# Side-chain replacements in a minibinder against an amidohydrolase-related protein

The target is an amidohydrolase-related domain-containing protein from Pseudorhodoplanes sinuspersici, possibly just one domain of it.

Target sequence: MSRPAEILADFHTRRKLDVPIYLHPAVPHDAVRGAYFQDYEKQFPSFARPAWGYTIENGTQAIRLILSGIFEHHPNLKIIVGHFGETLPFLVWRIDQALSRPGQKSLSFRDIFCRNFWVTTSGFFSNPALLCSVMEMGVDRILFAVDWPFVSESKPAVDWMRGVPLCDDDKVKILSGNAKRLLKM

The binder has 66 residues arranged in three helices.

Starting binder: SAEDFYRFAKLAKSKARALGTEEAKHYIAALEKLERLFKEYGEKDPDVANTLMTQAQIVMGVIMSQ

This is the structural model for those sequences.
Amino acid sequence: MSRPAEILADFHTRRKLDVPIYLHPAVPHDAVRGAYFQDYEKQFPSFARPAWGYTIENGTQAIRLILSGIFEHHPNLKIIVGHFGETLPFLVWRIDQALSRPGQKSLSFRDIFCRNFWVTTSGFFSNPALLCSVMEMGVDRILFAVDWPFVSESKPAVDWMRGVPLCDDDKVKILSGNAKRLLKM
Amino acid sequence: SAEDFYRFAKLAKSKARALGTEEAKHYIAALEKLERLFKEYGEKDPDVANTLMTQAQIVMGVIMSQ
Repeated sequence: MSRPAEILADFHTRRKLDVPIYLHPAVPHDAVRGAYFQDYEKQFPSFARPAWGYTIENGTQAIRLILSGIFEHHPNLKIIVGHFGETLPFLVWRIDQALSRPGQKSLSFRDIFCRNFWVTTSGFFSNPALLCSVMEMGVDRILFAVDWPFVSESKPAVDWMRGVPLCDDDKVKILSGNAKRLLKM
Repeated sequence: SAEDFYRFAKLAKSKARALGTEEAKHYIAALEKLERLFKEYGEKDPDVANTLMTQAQIVMGVIMSQ
């Protein structure tokens, strides 16, 4: 079984901890990296990493997790995806429509994504990404996060959040309220 | 790495104490729970370690937003 199975292999142990599970980004599988990224890595070492590779790999893992049926077996399983969900909030409507076409296993992709997933603002101080995520998933599914090792430089992230075009109640939810509910603080 | 987690949690607790509020005690308690889980499970399991680090980052976000 591939790297996706290794990333997700210990759901049993993490379920015992009764905490939301983080899908950690990684460089794409070697076959994908070789086919699409390797030619540019010397000139653009970030291409296979935060510039695109992490998004494609981690977004694919999230989709595969939903396709696996795990949320039918574990309907209260909670998943956190960084970087505003690795583009998934932008794409969920189209993915759901495509997977609803005849000749496929019945799957409520959008409902599962919006019910079982939370996204963080980490590494992504972008109003368009935020607004898309709010419109697709609702404000209650968005978590403000401060990335290691940028803790001493986290003030720009907080300042960005305070200036976003959302009402004050929604800003409080994203900055703290959602996290307090999810992590039971 | 394990060193990164413990250093981060220590810094987050320091920032929480600086708030001086009763709510900060809940943030410190949350971080101490994450430290216990990291020692028991996270040092041996990278997936658990990543999950616990992300939760600490979210708690730090709460602290810094105050």

Much of the target site lies in loops, including V19 to Y22, H24, V146 to W148 and the terminal M185, while helices contribute R14, L17, V151, R162, K180 and L183. Binder helix 3 runs across this surface, helix 1 lies beside target W148 and V151, and helix 2 reaches target K180, M185 and L17.

All structures and changes in binding here are computed, not measured. Each step makes one or more binder replacements in the template, meaning the best design so far.

Step 1. Against the target, the N50F variant is predicted to perform worse than the template. Binder N50, in helix 3, rests against target H24. Phenylalanine does the same, and binder D47 gains a hydrogen bond to that histidine, so the contacts do not explain the setback. N50 stays.

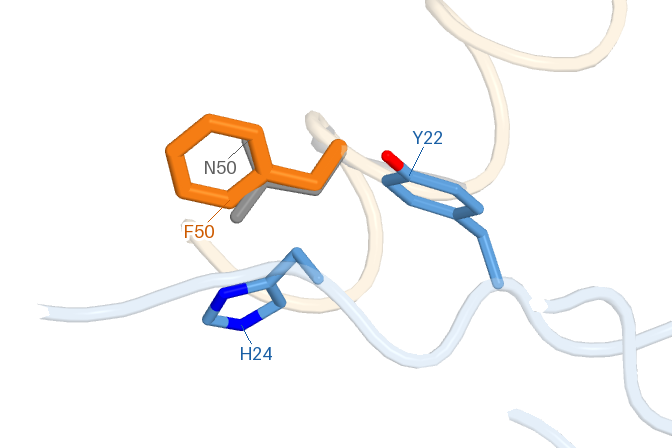
Binder replacement N50F, with the old side chain in gray, the new one in orange, and target Y22 and H24 in blue. Here and below, any dashes link polar atoms that lie close in one sampled model; some don't hold up in repeat predictions, and the text doesn't count them.

Step 2. Versus the template, L11V+Y27N is predicted to bind worse. In helix 1, the shorter valine only grazes target V151, where leucine sits snugly. In helix 2, tyrosine lies against target K180 and hydrogen-bonds to it, whereas asparagine merely brushes target M185. Either loss of reach could be responsible, and neither replacement is kept.

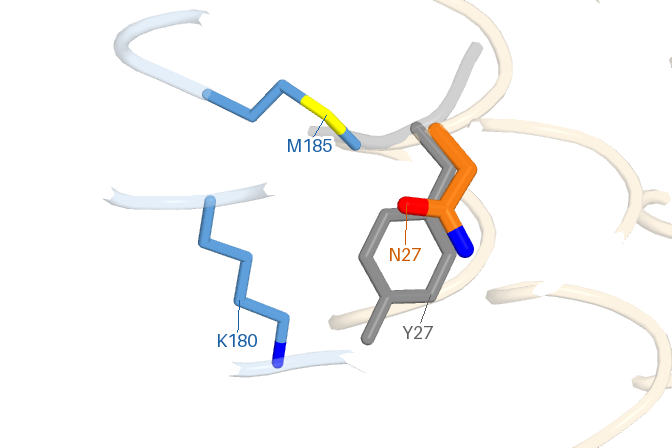
Binder replacement Y27N with target K180 and M185.

Step 3. As for I58F, the binder ends up with far worse predicted binding than the template. Binder I58, in helix 3, contacts target L183, but the phenylalanine variant cannot be placed reliably on the target. A rigid aromatic ring may be too bulky for this hydrophobic spot. The template is unchanged.

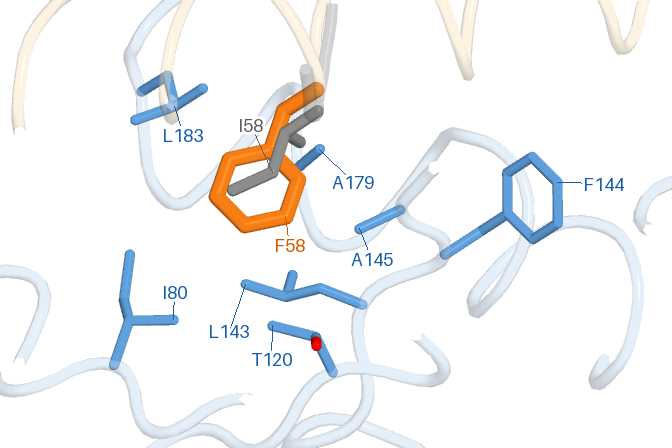
Binder replacement I58F among target I80, L143, A145 and L183.

Step 4. The A30P variant is expected to perform worse against the target than the template. Alanine in helix 2 touches target M185; proline holds no stable contact, although binder Y27 now reaches that methionine. Proline lacks the backbone NH that a helix uses for hydrogen bonding, so it probably strains helix 2. It is discarded.

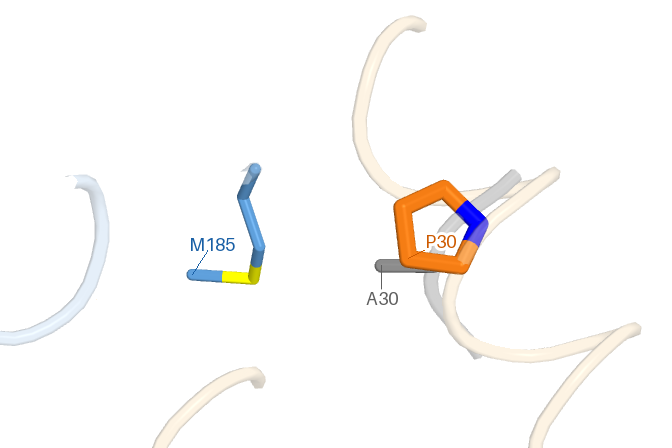
Binder replacement A30P beside target M185.

Step 5. Compared with the template, N50Y binds worse in the model. Like phenylalanine, tyrosine keeps the contact with target H24, and binder D47 again gains a hydrogen bond there. No lost contact accounts for this, but the two results suggest that aromatic rings suit the position less well than the small amide, which is retained.

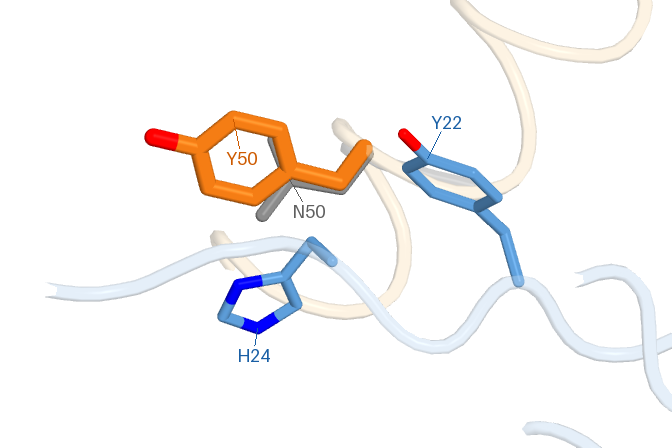
Binder replacement N50Y with target Y22 and H24.

Step 6. With E23V, predicted binding ends up weaker than the template's. Binder E23, in helix 2, forms a salt bridge with target K180, while valine is uncharged and finds no lasting partner. Losing that charge pair is the likely cost, even though binder Y27 gains contact with target M185. E23 stays.

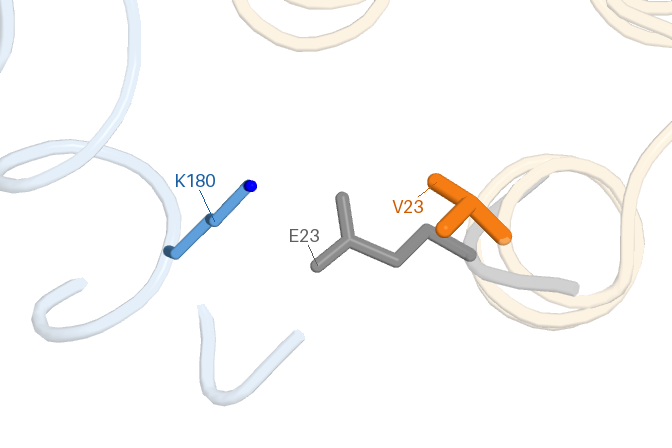
Binder replacement E23V near target K180.

Step 7. Against the target, the M60D variant is predicted to perform far worse than the template. Methionine in helix 3 covers target V146, whereas aspartate only skims target S154. Helix 1 suffers too: binder D4 and R7 lose target W148, and binder F8 loses target V151. A short, charged side chain beside this nonpolar patch seems to unsettle the whole flank, and it is not adopted.

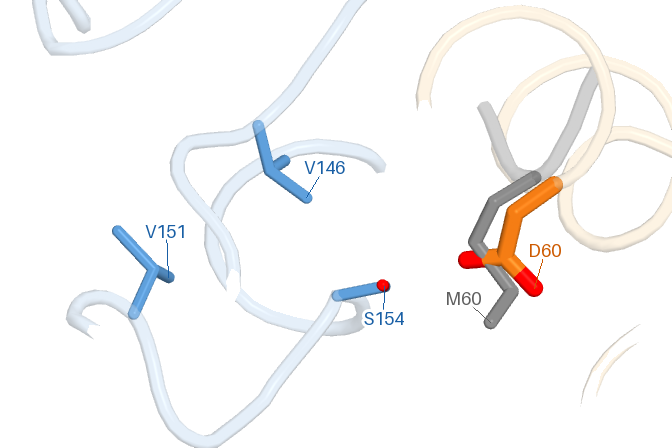
Binder replacement M60D with target V146, V151 and S154.

Step 8. Versus the template, L37I+Q55F is computed to bind worse. Binder Q55, in helix 3, touches target L183 and hydrogen-bonds to the backbone of target P20. Phenylalanine spreads over target V19, P20, I80 and L183 but cannot make that bond. In helix 2, position 37 loses its faint contact with target L17, and binder Y41 parts from L17 as well. The added nonpolar contact apparently fails to repay these losses, though the replacements cannot be judged separately. Both are dropped.

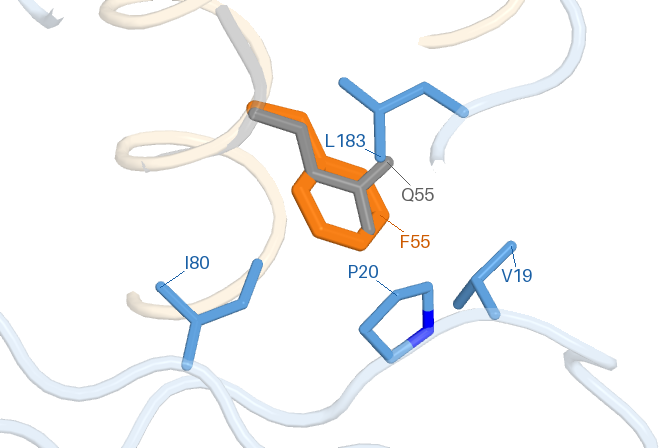
Binder replacement Q55F with target V19, P20, I80 and L183.

Step 9. As for A30K+I58L, the binder is predicted to end up binding better than the template. Lysine keeps alanine's contact with target M185 and adds a hydrogen bond to the backbone of target L183. Leucine, the same size as isoleucine but branched farther out, reaches target L143 and A145 as well as L183. Binder Y27 gains target M185 and binder T51 gains target R14, while binder Q57 loses its backbone hydrogen bond to target V146. Either replacement, or both, may supply the benefit, and the pair enters the template.

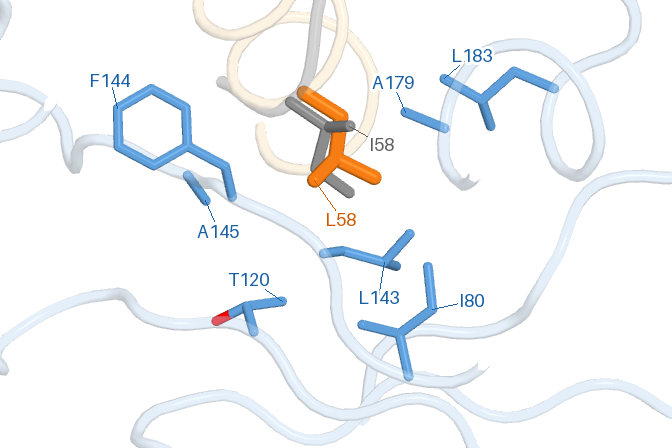
Binder replacement I58L among target I80, L143, A145 and L183.

Step 10. The Y41W+D45N variant performs worse than the new template in the prediction. Binder Y41, in helix 2, lies on target T13 and L17; tryptophan meets target R15 instead. In the following loop, position 45 loses its marginal contact with target T13. Binder D47 also loses its packing and salt bridge with target R14, a plausible contributor that cannot be assigned to either replacement. Neither is kept.

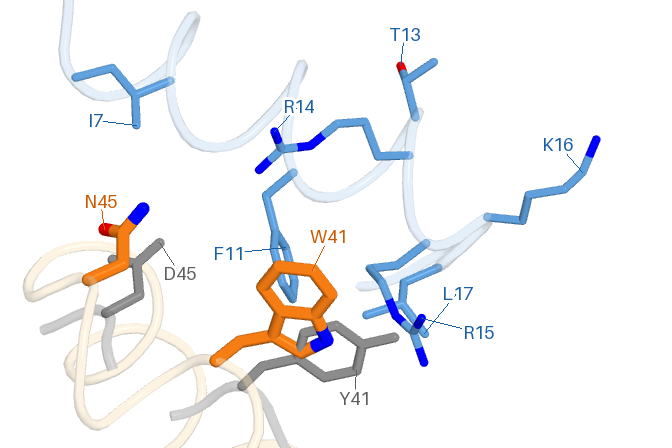
Binder replacements Y41W+D45N with target T13, R14, R15 and L17.

Step 11. Relative to the template, Q57M is expected to bind worse. Glutamine in helix 3 sits against target D147, and methionine keeps that contact while adding target W148. Farther away, however, binder Y41 and V48 lose target T13, and binder D47 no longer nestles against target R14. The local gain may come at the price of a shifted fit elsewhere. Q57 stays.

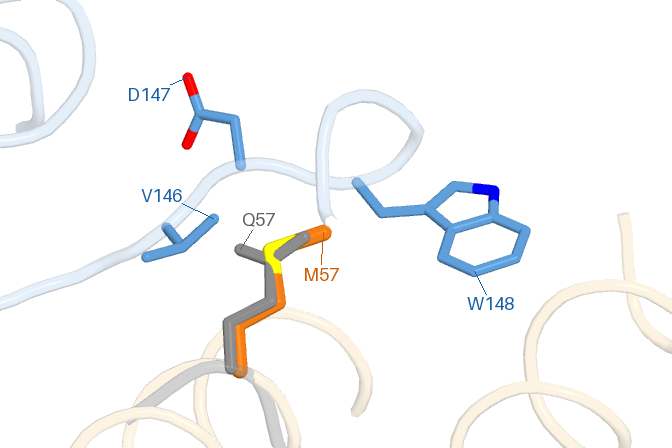
Binder replacement Q57M with target V146, D147 and W148.

Step 12. With K30E+D47F, modelled binding ends up worse than the template's. Glutamate still touches target M185 but cannot donate lysine's hydrogen bond to the target L183 backbone. In helix 3, phenylalanine removes a like-charge encounter with target D10, yet trades the salt bridge to target R14 for contact with target I7. Binder Y41 and V48 also leave target T13, and binder T51 leaves R14. Either lost polar interaction could matter, and the template stands.

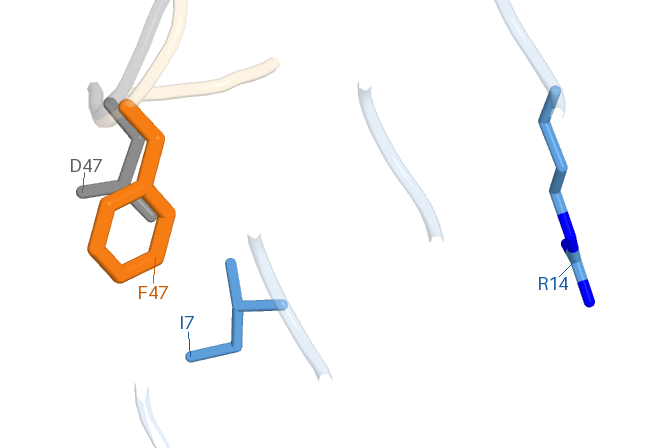
Binder replacement D47F with target I7 and R14.

Step 13. Against the target, the D4H variant is predicted to perform on par with the template. Aspartate in helix 1 leans on target W148, histidine hardly reaches it, and binder Q57 loses contact with target D147. These particular contacts appear to count for little. With no clear gain, D4 is retained.

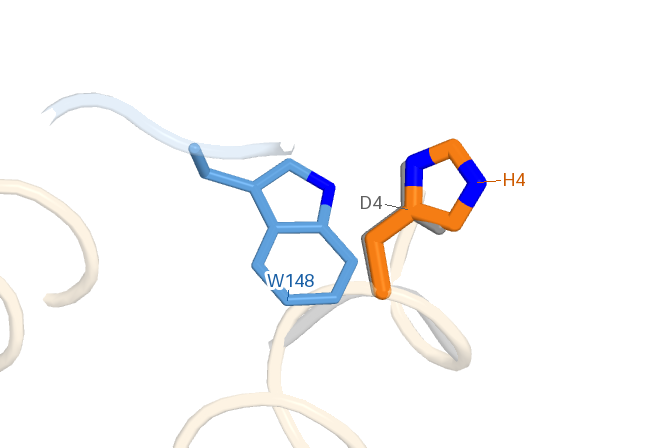
Binder replacement D4H beside target W148.

Step 14. Versus the template, Y41K+S65A binds worse in the model. Lysine keeps tyrosine's contact with target L17 but not T13. Binder V48 moves from target T13 to L17, and binder T51 loses target R14. Near the end of helix 3, alanine preserves serine's contact with target L175 and its hydrogen bond to target R162, which uses the binder backbone. This points toward position 41 without isolating it. Both replacements are dropped.

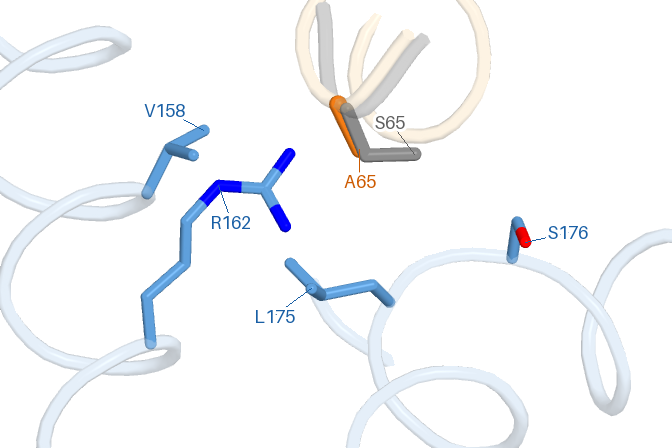
Binder replacement S65A with target V158, R162, L175 and S176.

Step 15. As for K30R, the binder is expected to end up binding worse than the template. Arginine retains the hydrogen bond to the target L183 backbone and lies against both L183 and M185. Yet distant binder D47 loses its packing and salt bridge with target R14, which may explain why so conservative a change has a cost. K30 stays.

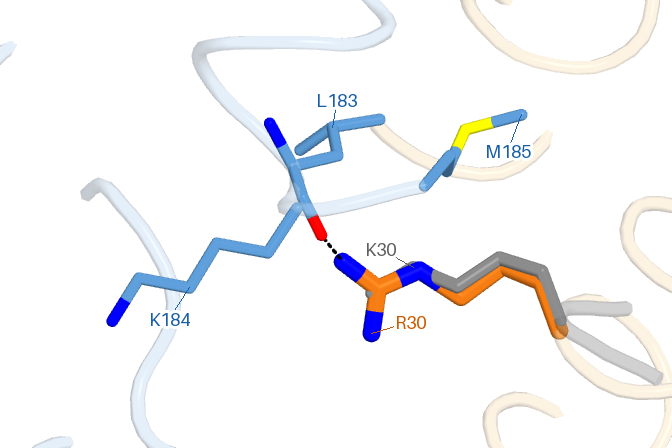
Binder replacement K30R with target L183, K184 and M185.

Step 16. The T51M variant is computed to perform worse against the target than the template. Threonine in helix 3 touches target R14 and hydrogen-bonds to the backbone of target Y22. Methionine contacts target R14, V19 and I21 but has no hydroxyl for that bond, probably leaving a backbone group less well satisfied. In addition, binder D45 approaches the like-charged target D10, binder V48 loses target T13, and binder V62 loses target M185. T51 is retained.

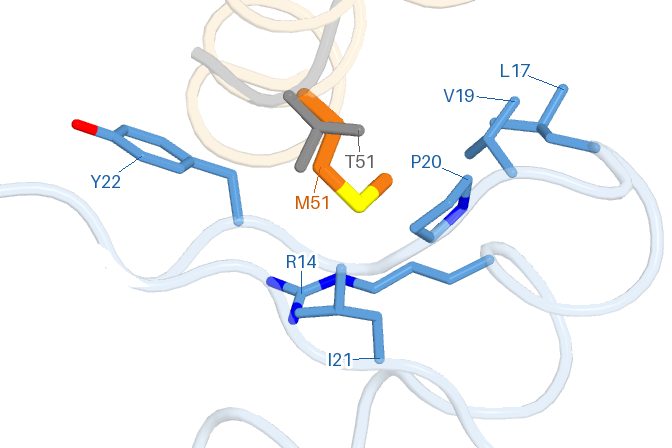
Binder replacement T51M with target R14, V19, I21 and Y22.

Step 17. Versus the template, Q55N is predicted to bind better. In this template, glutamine touches target V19 and L183 but lacks the starting design's hydrogen bond to the target P20 backbone. Asparagine, one methylene shorter, restores that bond and fits against V19 and P20, suggesting that its length places the amide more suitably. Binder V48 gains target L17 and binder T54 gains target I80, while binder Y41 and V48 release target T13 and binder T51 releases target R14. Q55N joins the template.

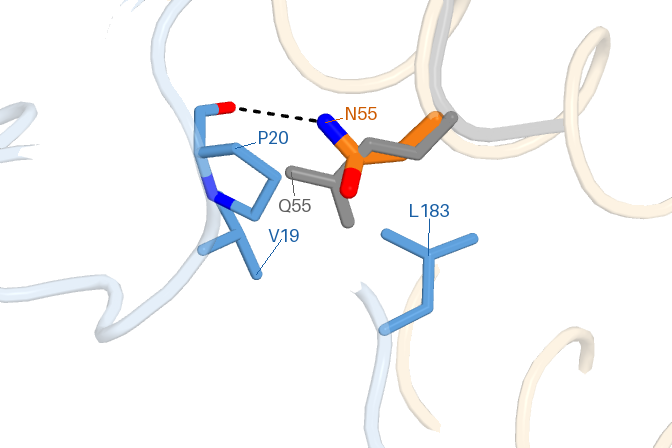
Binder replacement Q55N with target V19, P20 and L183.

Step 18. With Y27V+L58K, predicted binding ends up far worse than the template's. Binder Y27 hydrogen-bonds to target K180 and lies against it and M185, while binder L58 sits among target L143, A145 and L183. The variant has no dependable bound arrangement, so its contacts cannot be read. Burying a charge among nonpolar residues is a likely penalty, and removing the tyrosine may add to it. Neither replacement is kept.

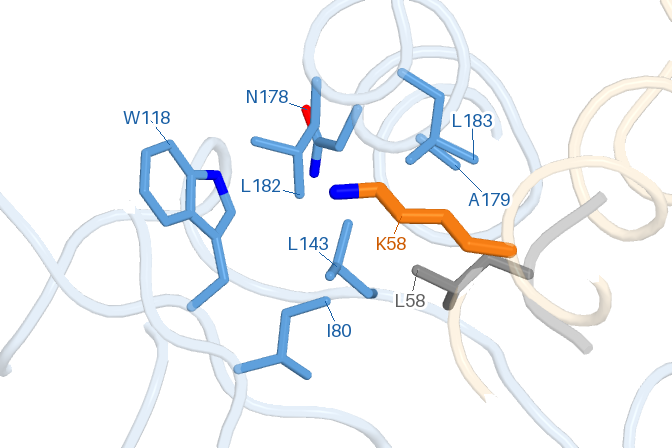
Binder replacement L58K, with the variant laid onto the template's pose, among target I80, L143, A179 and L183.

The best design overall is A30K+Q55N+I58L. It is predicted to bind far better than the starting binder, and its interface is modelled with confidence.

Final binder: SAEDFYRFAKLAKSKARALGTEEAKHYIAKLEKLERLFKEYGEKDPDVANTLMTNAQLVMGVIMSQ

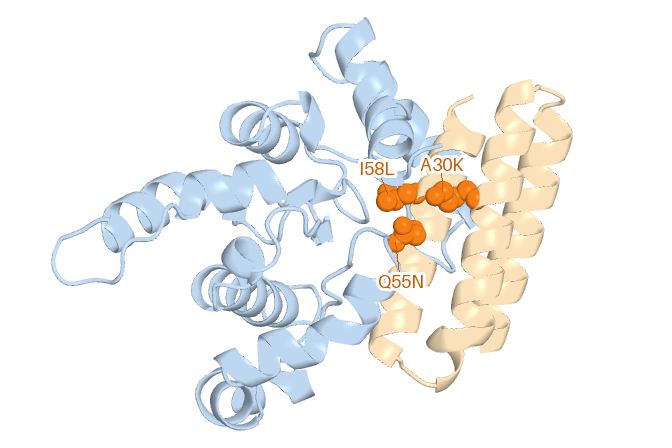
The final complex, with the target in pale blue, the binder in pale orange, and the A30K, Q55N and I58L side chains as orange spheres.

The predictions favor a binder whose helix 3 combines well-fitted nonpolar side chains with small polar ones that meet the target's loop backbone. Binder position 58 prefers an aliphatic side chain, leucine in the best design, against target L143, A145 and L183. Binder T51 and N55 supply hydrogen bonds to the backbone of target Y22 and P20. Around them, the favored design pairs binder K30 with the target L183 backbone, binder Y27 with target K180, binder D47 with target R14, and binder Y41 with target L17, while binder F8 and L11 cover the target's W148 and V151 patch. Support for several of these comes only from paired replacements or modelled contacts. Binder E23, N50, Q57 and M60 each fare better than the alternatives tried, whereas position 4 tolerates histidine.

The largest predicted penalties accompany phenylalanine at binder position 58, lysine there together with Y27V, and aspartate at 60. The predictions also disfavor aromatic rings at 50, proline or arginine at 30, and trading a hydrogen bond to the target backbone for more hydrophobic contact.